# Pairing strands with a Tctex-type dynein light chain

A binding site rich in β-strands poses a double chemical problem. Exposed backbone needs hydrogen-bond partners, while the side chains in between need neighbors of suitable size and polarity. Here an 87-residue minibinder faces such a site on dynein light chain Tctex-type 1 from Guillardia theta. All structures are computed, and every binding outcome is judged from those models rather than measured.

Target sequence: MTRHHSSVVSIFDIGLQTAFDKDQIKTILKECVEETLGQHTYEHSKIGQWINDICEKSTKRLIALSKPFKYVVTCVIVQRNGAGLHTAASCFWDSANDGSASFRWEEKTMYCVAKCFALAI

Starting binder, the initial lead: MSDDDDVPIPEVAVSVGDPDEDVEVSDDDDDVEIEIEIISRPGSPELVVPPPPSNPNYKYITEVIIIPPDDDGEGVIYIIIRIRIRR

Computed backbone of the complex, before any changes:
Amino acid sequence: MTRHHSSVVSIFDIGLQTAFDKDQIKTILKECVEETLGQHTYEHSKIGQWINDICEKSTKRLIALSKPFKYVVTCVIVQRNGAGLHTAASCFWDSANDGSASFRWEEKTMYCVAKCFALAI
Amino acid sequence: MSDDDDVPIPEVAVSVGDPDEDVEVSDDDDDVEIEIEIISRPGSPELVVPPPPSNPNYKYITEVIIIPPDDDGEGVIYIIIRIRIRR
């Protein structure tokens, strides 16, 4: 009898690539936004750099999760004017496997909204 | 403030991560299309965003960001982000 070790194609190996996890993604968005904006107030000349940095950081960390998703990350920063900021999304996708998460950040001078859409491959 | 100073236009960035491709979606191929439209509409509270074409070979995301007017009561700014990604 050859040595039998049930090869560990365990639940973790074959399918516990967690399906869409909104809280995990929201935490990544939160960290990336706060790391980029957490010590700043609105500076018009920096907004372009900041939104690009947030998107790049977020996308890299999302891909590093090693889950079978394509990710779309959007980020907007708006100078605070007293009025609110609203977002909505409409998706034609795989409703069983795809999902989205967002993080809203606000401080005295500006708002930031980052969103991630995870699209199952 | 009157018309002599520009109000900063909101800026938006979009990034697409695909673990099966190069680190970034660089070449303009059929796998990803991104359109960003910024609309400033005086006095109109209503914007109708038509649904995307329903091609089963693609997934579509439409995100709308709505920035209401400030105290001066000018128009609403809409940022419409349309993303098409091959399934």
């Amino acid at each position: 009898m050859t040595r039998h070790h049930s090869s560990v194609v365990s639940i973790f190996d074959i399918g516990l690539q967690t399906a869409f996890d909104k809280d995990q993604i929201k935490t990544i968005l939160k960290e990336c936004v706060e790391e980029t904006l957490g010590q700043h107030t609105y500076e018009h000349s920096k907004i372009g750099q900041w939104i690009n940095d947030i998107c790049e950081k977020s996308t890299k960390r999302l891909i590093a999760l090693s889950k079978p998703f394509k990710y779309v990350v959007t980020c907007v920063i708006v100078q605070r004017n007293g009025a609110g900021l609203h977002t909505a999304a409409s998706c034609f996708w795989d409703s069983a496997n795809d999902g989205s998460a967002s993080f809203r950040w606000e401080e005295k001078t500006m708002y930031c909204v980052a969103k991630c859409f995870a699209l199952a491959i | 403030m009157s018309d002599d100073d520009d109000v900063p236009i909101p800026e938006v960035a979009v990034s697409v991560g695909d673990p099966d491709e190069d680190v970034e979606v660089s070449d303009d191929d059929d796998d990803v299309e991104i359109e960003i439209e910024i609309i400033s509409r005086p006095g109109s509270p209503e914007l109708v965003v038509p649904p995307p074409p329903s091609n089963p070979n693609y997934k579509y995301i439409t995100e709308v960001i709505i920035i209401p007017p400030d105290d001066d009561g000018e128009g609403v700014i809409y940022i419409i982000i349309r993303i098409r990604i091959r399934r």

The binder begins with strand 1 paired along target Y71 to C75 and strand 4 along target H86 to F92, while strand 5 adds side-chain packing. All substitutions are in the binder.

## The paired strands

What do D20->N and I65->V do in the first trial? Predicted binding is improved, and the variant becomes the current lead. On strand 4, the shorter V65 still packs against target V76 and L85 but no longer reaches T87. N20, on strand 2, has no lasting target contact. Binder E11 trades a hydrogen bond to target G48 for backbone pairing with I77. Longer pairing may help, but neither substitution can be credited alone.

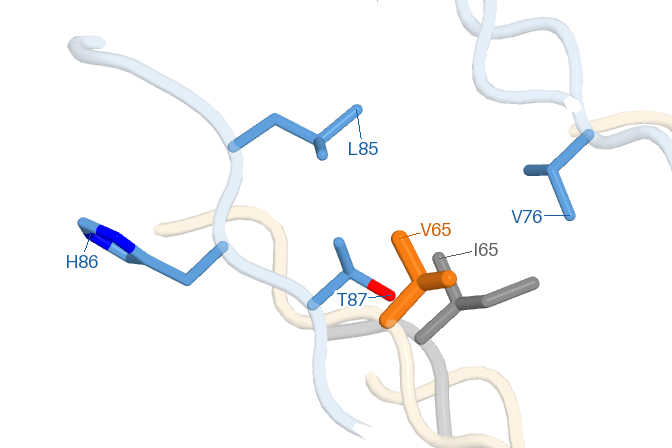
I65->V beside target V76, L85, H86 and T87, with the old side chain gray, the new one orange and target residues blue. Throughout, dashed lines are the polar contacts of just the one model drawn; the discussion ignores those that don't recur across predictions.

How does the current lead respond to V14->M with G17->L? The pair is predicted to weaken binding. M14, on strand 1, packs on target V72 instead of T74. In the following loop, L17 reaches target I63 but gives up glycine's backbone bond to Y71. Binder D18 also loses its salt bridge to target K70, so the added bulk may be disturbing the end of the paired strand.

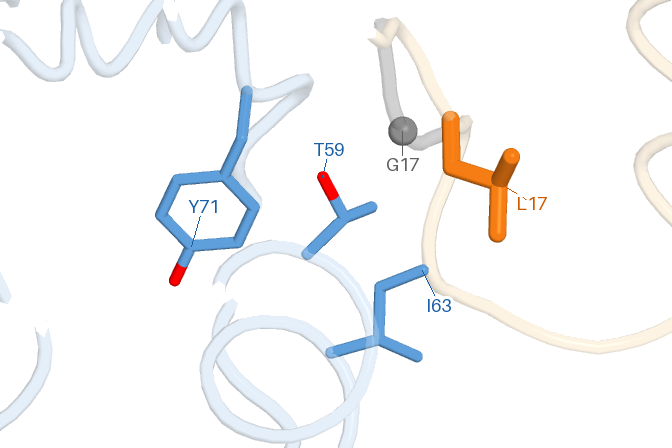
G17->L with target T59, I63 and Y71.

What follows from K59->R and I79->L? Predicted binding is unchanged, so the current lead stays. On strand 4, arginine preserves lysine's salt bridge to target D98, its hydrogen bond to the A120 backbone and its packing on W93 and L119. Either long, positive side chain seems to fit. L79, on strand 5, packs more closely on target V76, while binder I61 loses touch with target L119.

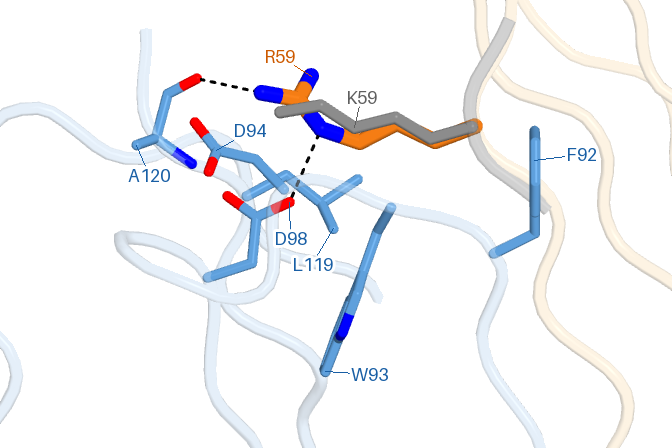
K59->R among target F92, W93, D94, D98, L119 and A120.

And Y58->W with Y60->M, both on strand 4? The result is a predicted loss. Tryptophan only grazes target F92, as Y58 does. M60 keeps the backbone bond to F92 but loses tyrosine's packing against it, which suggests that an aromatic ring is useful at binder position 60.

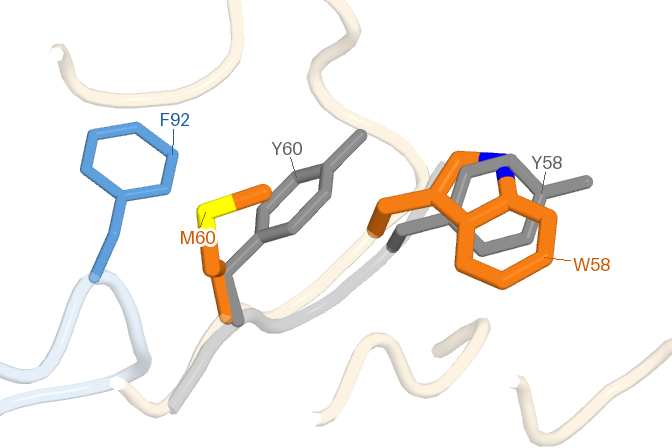
Y60->M and Y58->W near target F92.

What happens with E63->K and I66->S, farther along that strand? Predicted binding is sharply reduced, and the model cannot place the binder reliably. In the current lead, E63 hydrogen-bonds to target T74 and lies against K115, while I66 pairs with the H86 backbone. Lysine would put like charges together, and serine favors a strand less than isoleucine does. Either could contribute, but there is no dependable structure to check.

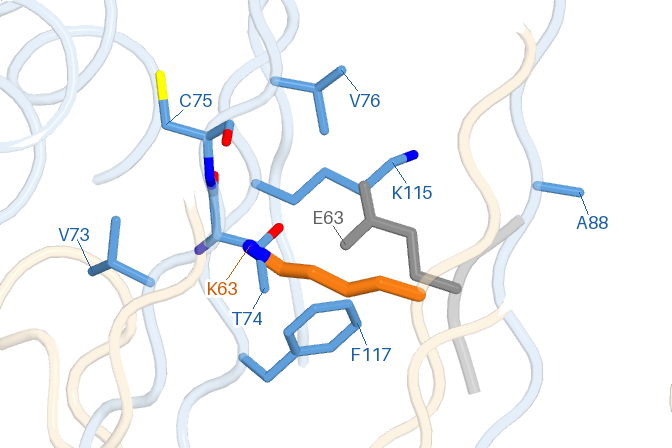
E63->K, laid onto the earlier design's pose, with target V73, T74, C75, V76, A88, K115 and F117.

How do V14->S, V16->D and G17->A fare? Together they are computed to be unfavorable. The binder shifts, and none of these residues holds a steady target contact. Position 14 stops packing on target T74, and backbone bonds to target Y71 and I77 disappear. Replacing strand-forming valines with polar residues plausibly loosens strand 1.

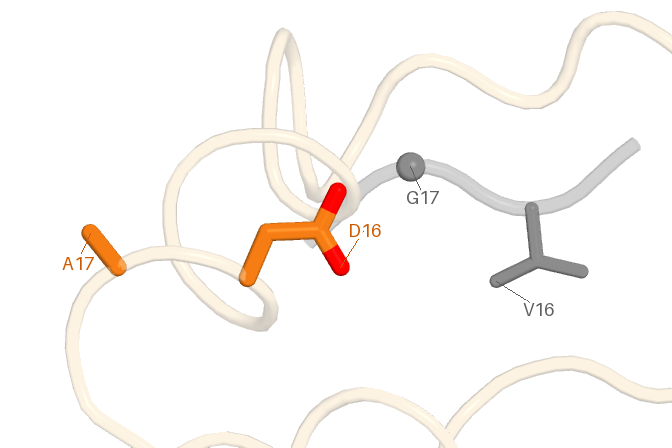
V16->D and G17->A, with the old binder laid onto the new pose and no target residue close enough to draw.

## Flanking loops and the sheet face

What comes of combining S15->Y, P19->L and P68->G? Predicted binding holds level, and the current lead is retained. Y15 keeps its backbone bond to target V73 but exchanges serine's hydrogen bond to T59 for packing on E56. L19 moves from target F69 and I121 to S66. In the loop after strand 4, G68 replaces proline's packing with a backbone bond to target G84. These exchanges may roughly cancel.

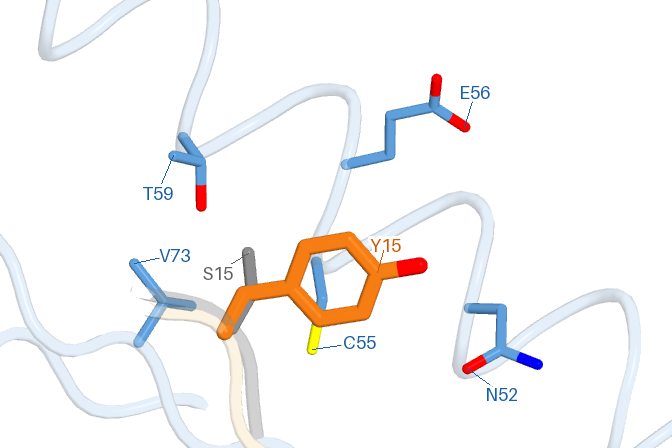
S15->Y with target N52, C55, E56, T59 and V73.

What is the effect of I67->T with I85->K? This trial is predicted to weaken binding. T67, on strand 4, loses isoleucine's packing on target V78, and the pose shifts. K85, on strand 5, now sits by target W93 and L119 and forms a salt bridge with D98, but binder K59 loses its own. The new charge thus replaces an existing interaction, and binder E11 also loses its pairing with target I77.

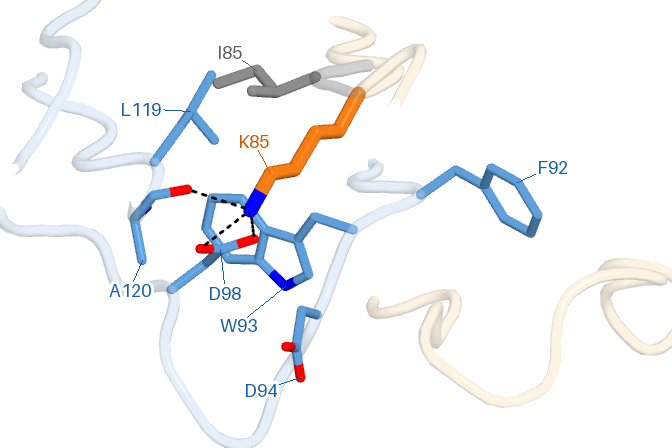
I85->K, with the old binder laid onto the new pose, near target F92, W93, D94, D98, L119 and A120.

What about Y60->R, I61->V and T62->V, in the middle of strand 4? A large predicted loss follows. Positions 60 and 62 lose their backbone bonds to target F92 and S90, although R60 still packs on F92. V61 bonds to the C91 backbone and touches W93, leaving the hydrophobic patch of target V72, C91, F117 and L119 that isoleucine covers. Both pairing and packing are disturbed, so no single substitution can be blamed.

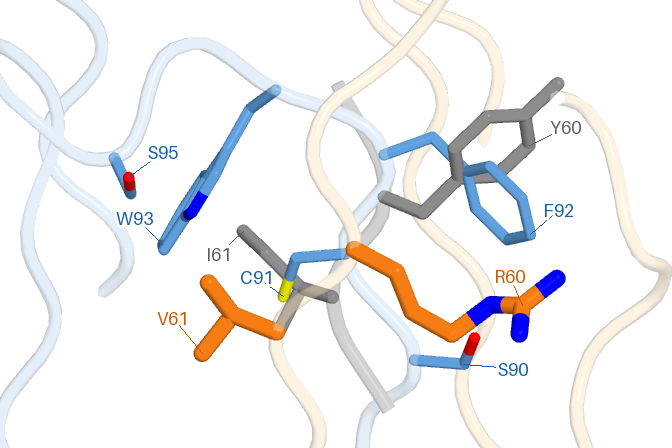
I61->V and Y60->R, with the old binder laid onto the new pose, beside target S90, C91, F92, W93 and S95.

## Strand 2 and its surroundings

What do P19->I, E21->V and E24->R do on strand 2? They bring a predicted gain, and this variant becomes the current lead. The pose shifts, with strand 2 taking over the target edge from strand 1. Neither glutamate has a steady contact beforehand. Now V21 packs on target V76, while R24 pairs with the V73 backbone, hydrogen-bonds to N52 and lies along helix residues C55, E56 and T59.

I19 leaves proline's partners, target F69 and I121, and only brushes I77 and V78. Binder D18 pairs with target Q79, and the inherited N20 hydrogen-bonds to Y42. Removing proline and reducing negative charge may make this a better pairing strand, though the substitutions are not tested separately.

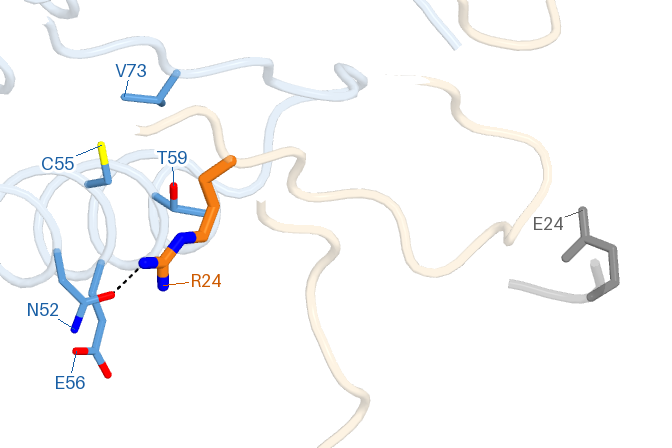
E24->R, with the old binder laid onto the new pose, against target N52, C55, E56, T59 and V73.

How do the loop substitutions S26->A and D70->E compare with the current lead? Predicted binding is reduced. A26 retains packing on target I63 and Y71 and backbone pairing with Y71, but lacks the hydroxyl that bonds to the Y71 backbone. E70 packs on target N81, and binder N20 loses its bond to target Y42. The missing hydrogen bonds are a plausible cause.

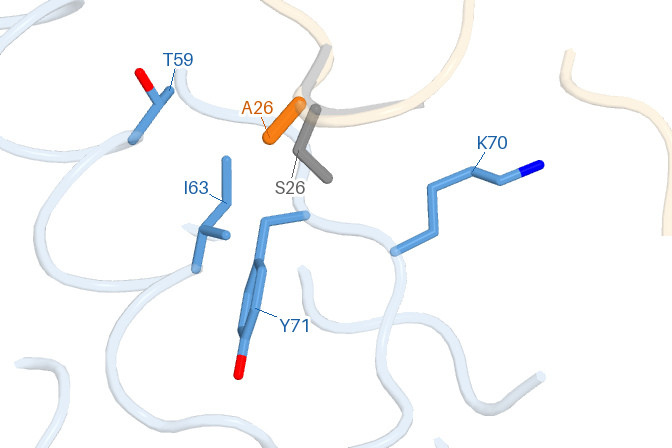
S26->A with target T59, I63, K70 and Y71.

Where do G17->M and I61->Y take the design? They are computed to be strongly unfavorable. M17 finds no stable partner. Y61 keeps target F117 and L119 but leaves V72 and C91, reaching S95 and hydrogen-bonding to D98. Binder K59 loses its contacts with target W93, L119 and A120. The long, polar-tipped ring seems to fit the patch poorly and to displace its neighbor.

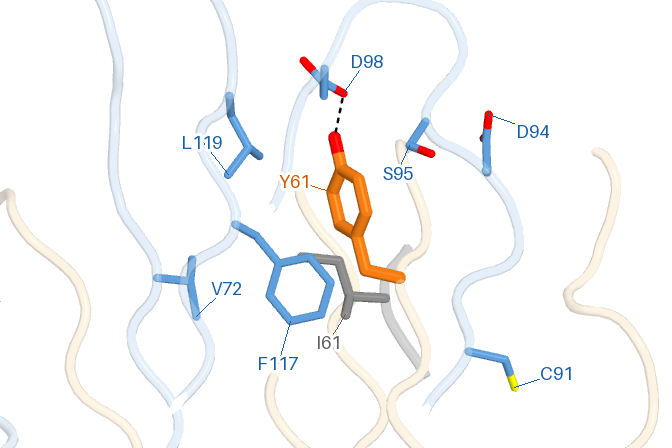
I61->Y among target V72, C91, D94, S95, D98, F117 and L119.

What results from D22->N with P68->E? There is no clear change in predicted binding, and neither is kept. Like aspartate, N22 packs on target I51 and C55 and pairs with the C75 backbone, so its charge seems dispensable. E68 swaps proline's packing for hydrogen bonds to target G84 and H86, while binder R24 loses its bond to target N52.

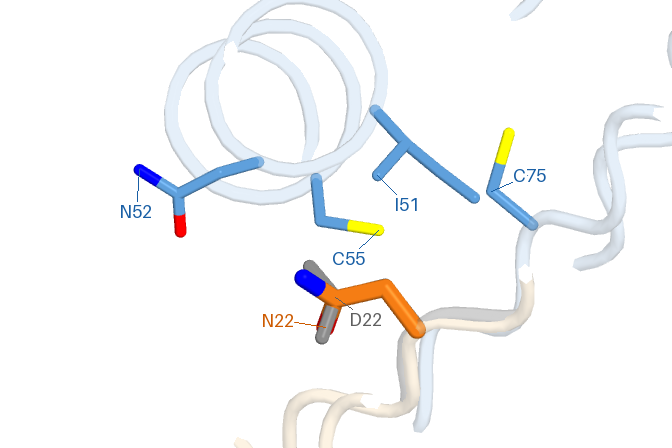
D22->N beside target I51, N52, C55 and C75.

What if D22->N and P68->E are joined by D70->E? Predicted binding again matches the current lead, which stays. N22 behaves as before, E68 makes backbone bonds to target A83 and G84, and E70 packs on G82 and A83. Since D70->E has no evident cost here, S26->A is the likelier cause of the earlier predicted loss, although the backgrounds differ.

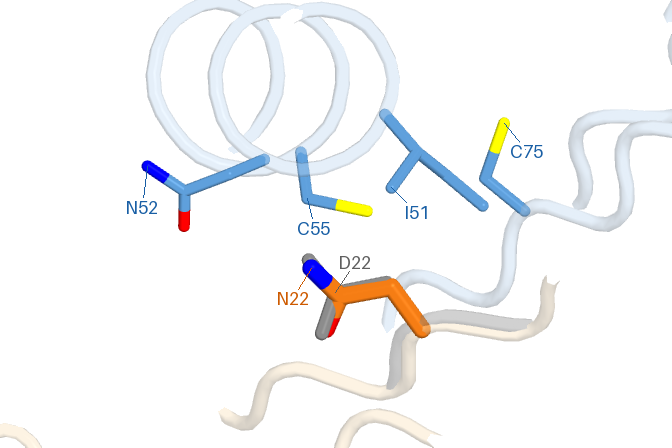
D22->N in this variant, with target I51, N52, C55 and C75.

How does D22->N fare alongside D18->N and D27->P? The set is computed to be neutral and is not carried forward. N22 keeps its contacts, and N18 adds a side-chain hydrogen bond to target Q79. P27 cannot form aspartate's salt bridge to target K70, but binder D29 supplies one. Binder S26 loses its hydroxyl bond to target Y71, so that bond may be replaceable when others form.

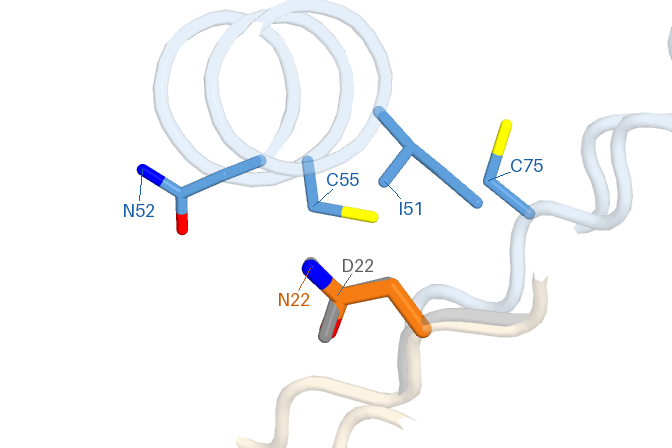
D22->N with target I51, N52, C55 and C75 drawn around it.

What do P68->L, I81->L and I85->F produce? The predicted loss is large. L68 packs on target H86 and bonds to the G84 backbone. On strand 5, L81 still touches target T74, while F85 extends from L119 to V72. Binder I61 loses target V72, K59 loses L119, and N20 loses its bond to Y42. Phenylalanine may crowd the strand 4 side chains, though it is not tested alone.

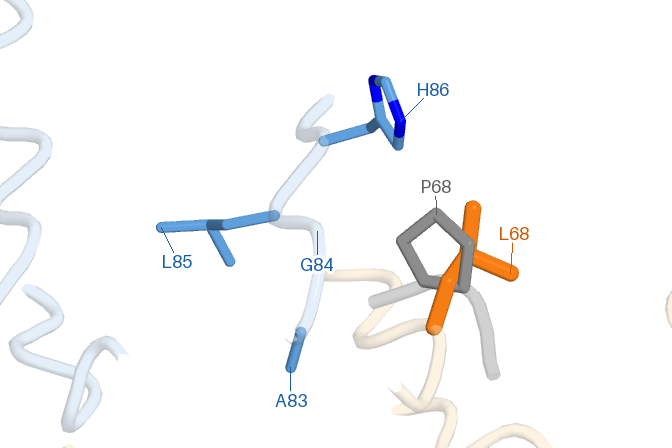
P68->L with target A83, G84, L85 and H86.

## What the target wants

The best design overall carries D20->N and I65->V together with P19->I, E21->V and E24->R. Its interface is confidently modelled, and it is predicted to bind better than the start.

Final sequence: MSDDDDVPIPEVAVSVGDINVDVRVSDDDDDVEIEIEIISRPGSPELVVPPPPSNPNYKYITEVVIIPPDDDGEGVIYIIIRIRIRR

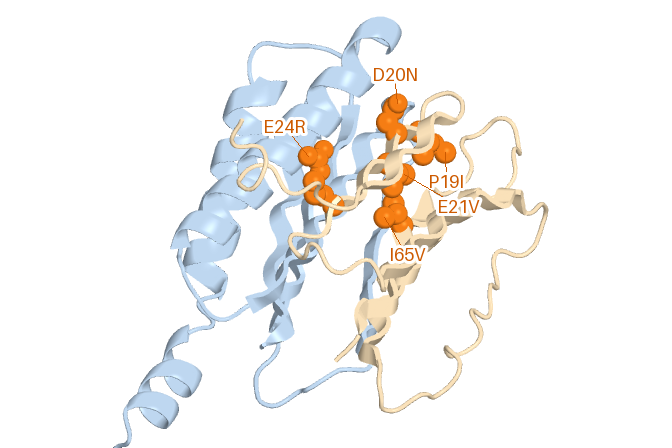
The whole final complex, with the target pale blue, the binder pale orange and side chains that differ from the start as orange spheres.

The predictions favor backbone pairing along two target strands: binder residues 18 to 26 along target Q79 to Y71, and binder residues 60 to 66 along target F92 to H86. On the first, they favor valines at 21, 23 and 25 against target V76, T74 and V72, arginine at 24 along the helix, and probably serine at 26. Position 22 accepts aspartate or asparagine.

On the second, they favor lysine or arginine at 59 beside target D98, an aromatic at 60 against F92, isoleucine at 61 on the hydrophobic patch, and glutamate at 63 near T74 and K115. Branched aliphatic residues at binder 65, 67, 81, 83 and 85 complete the packing, while loop positions 68 and 70 appear more tolerant.

Because substitutions come in groups, the cautions are inferences. The models suggest avoiding a smaller or much larger residue at binder 61, a positive charge at 63, charge or extra bulk at 85, and polar replacements for the branched residues of a paired strand.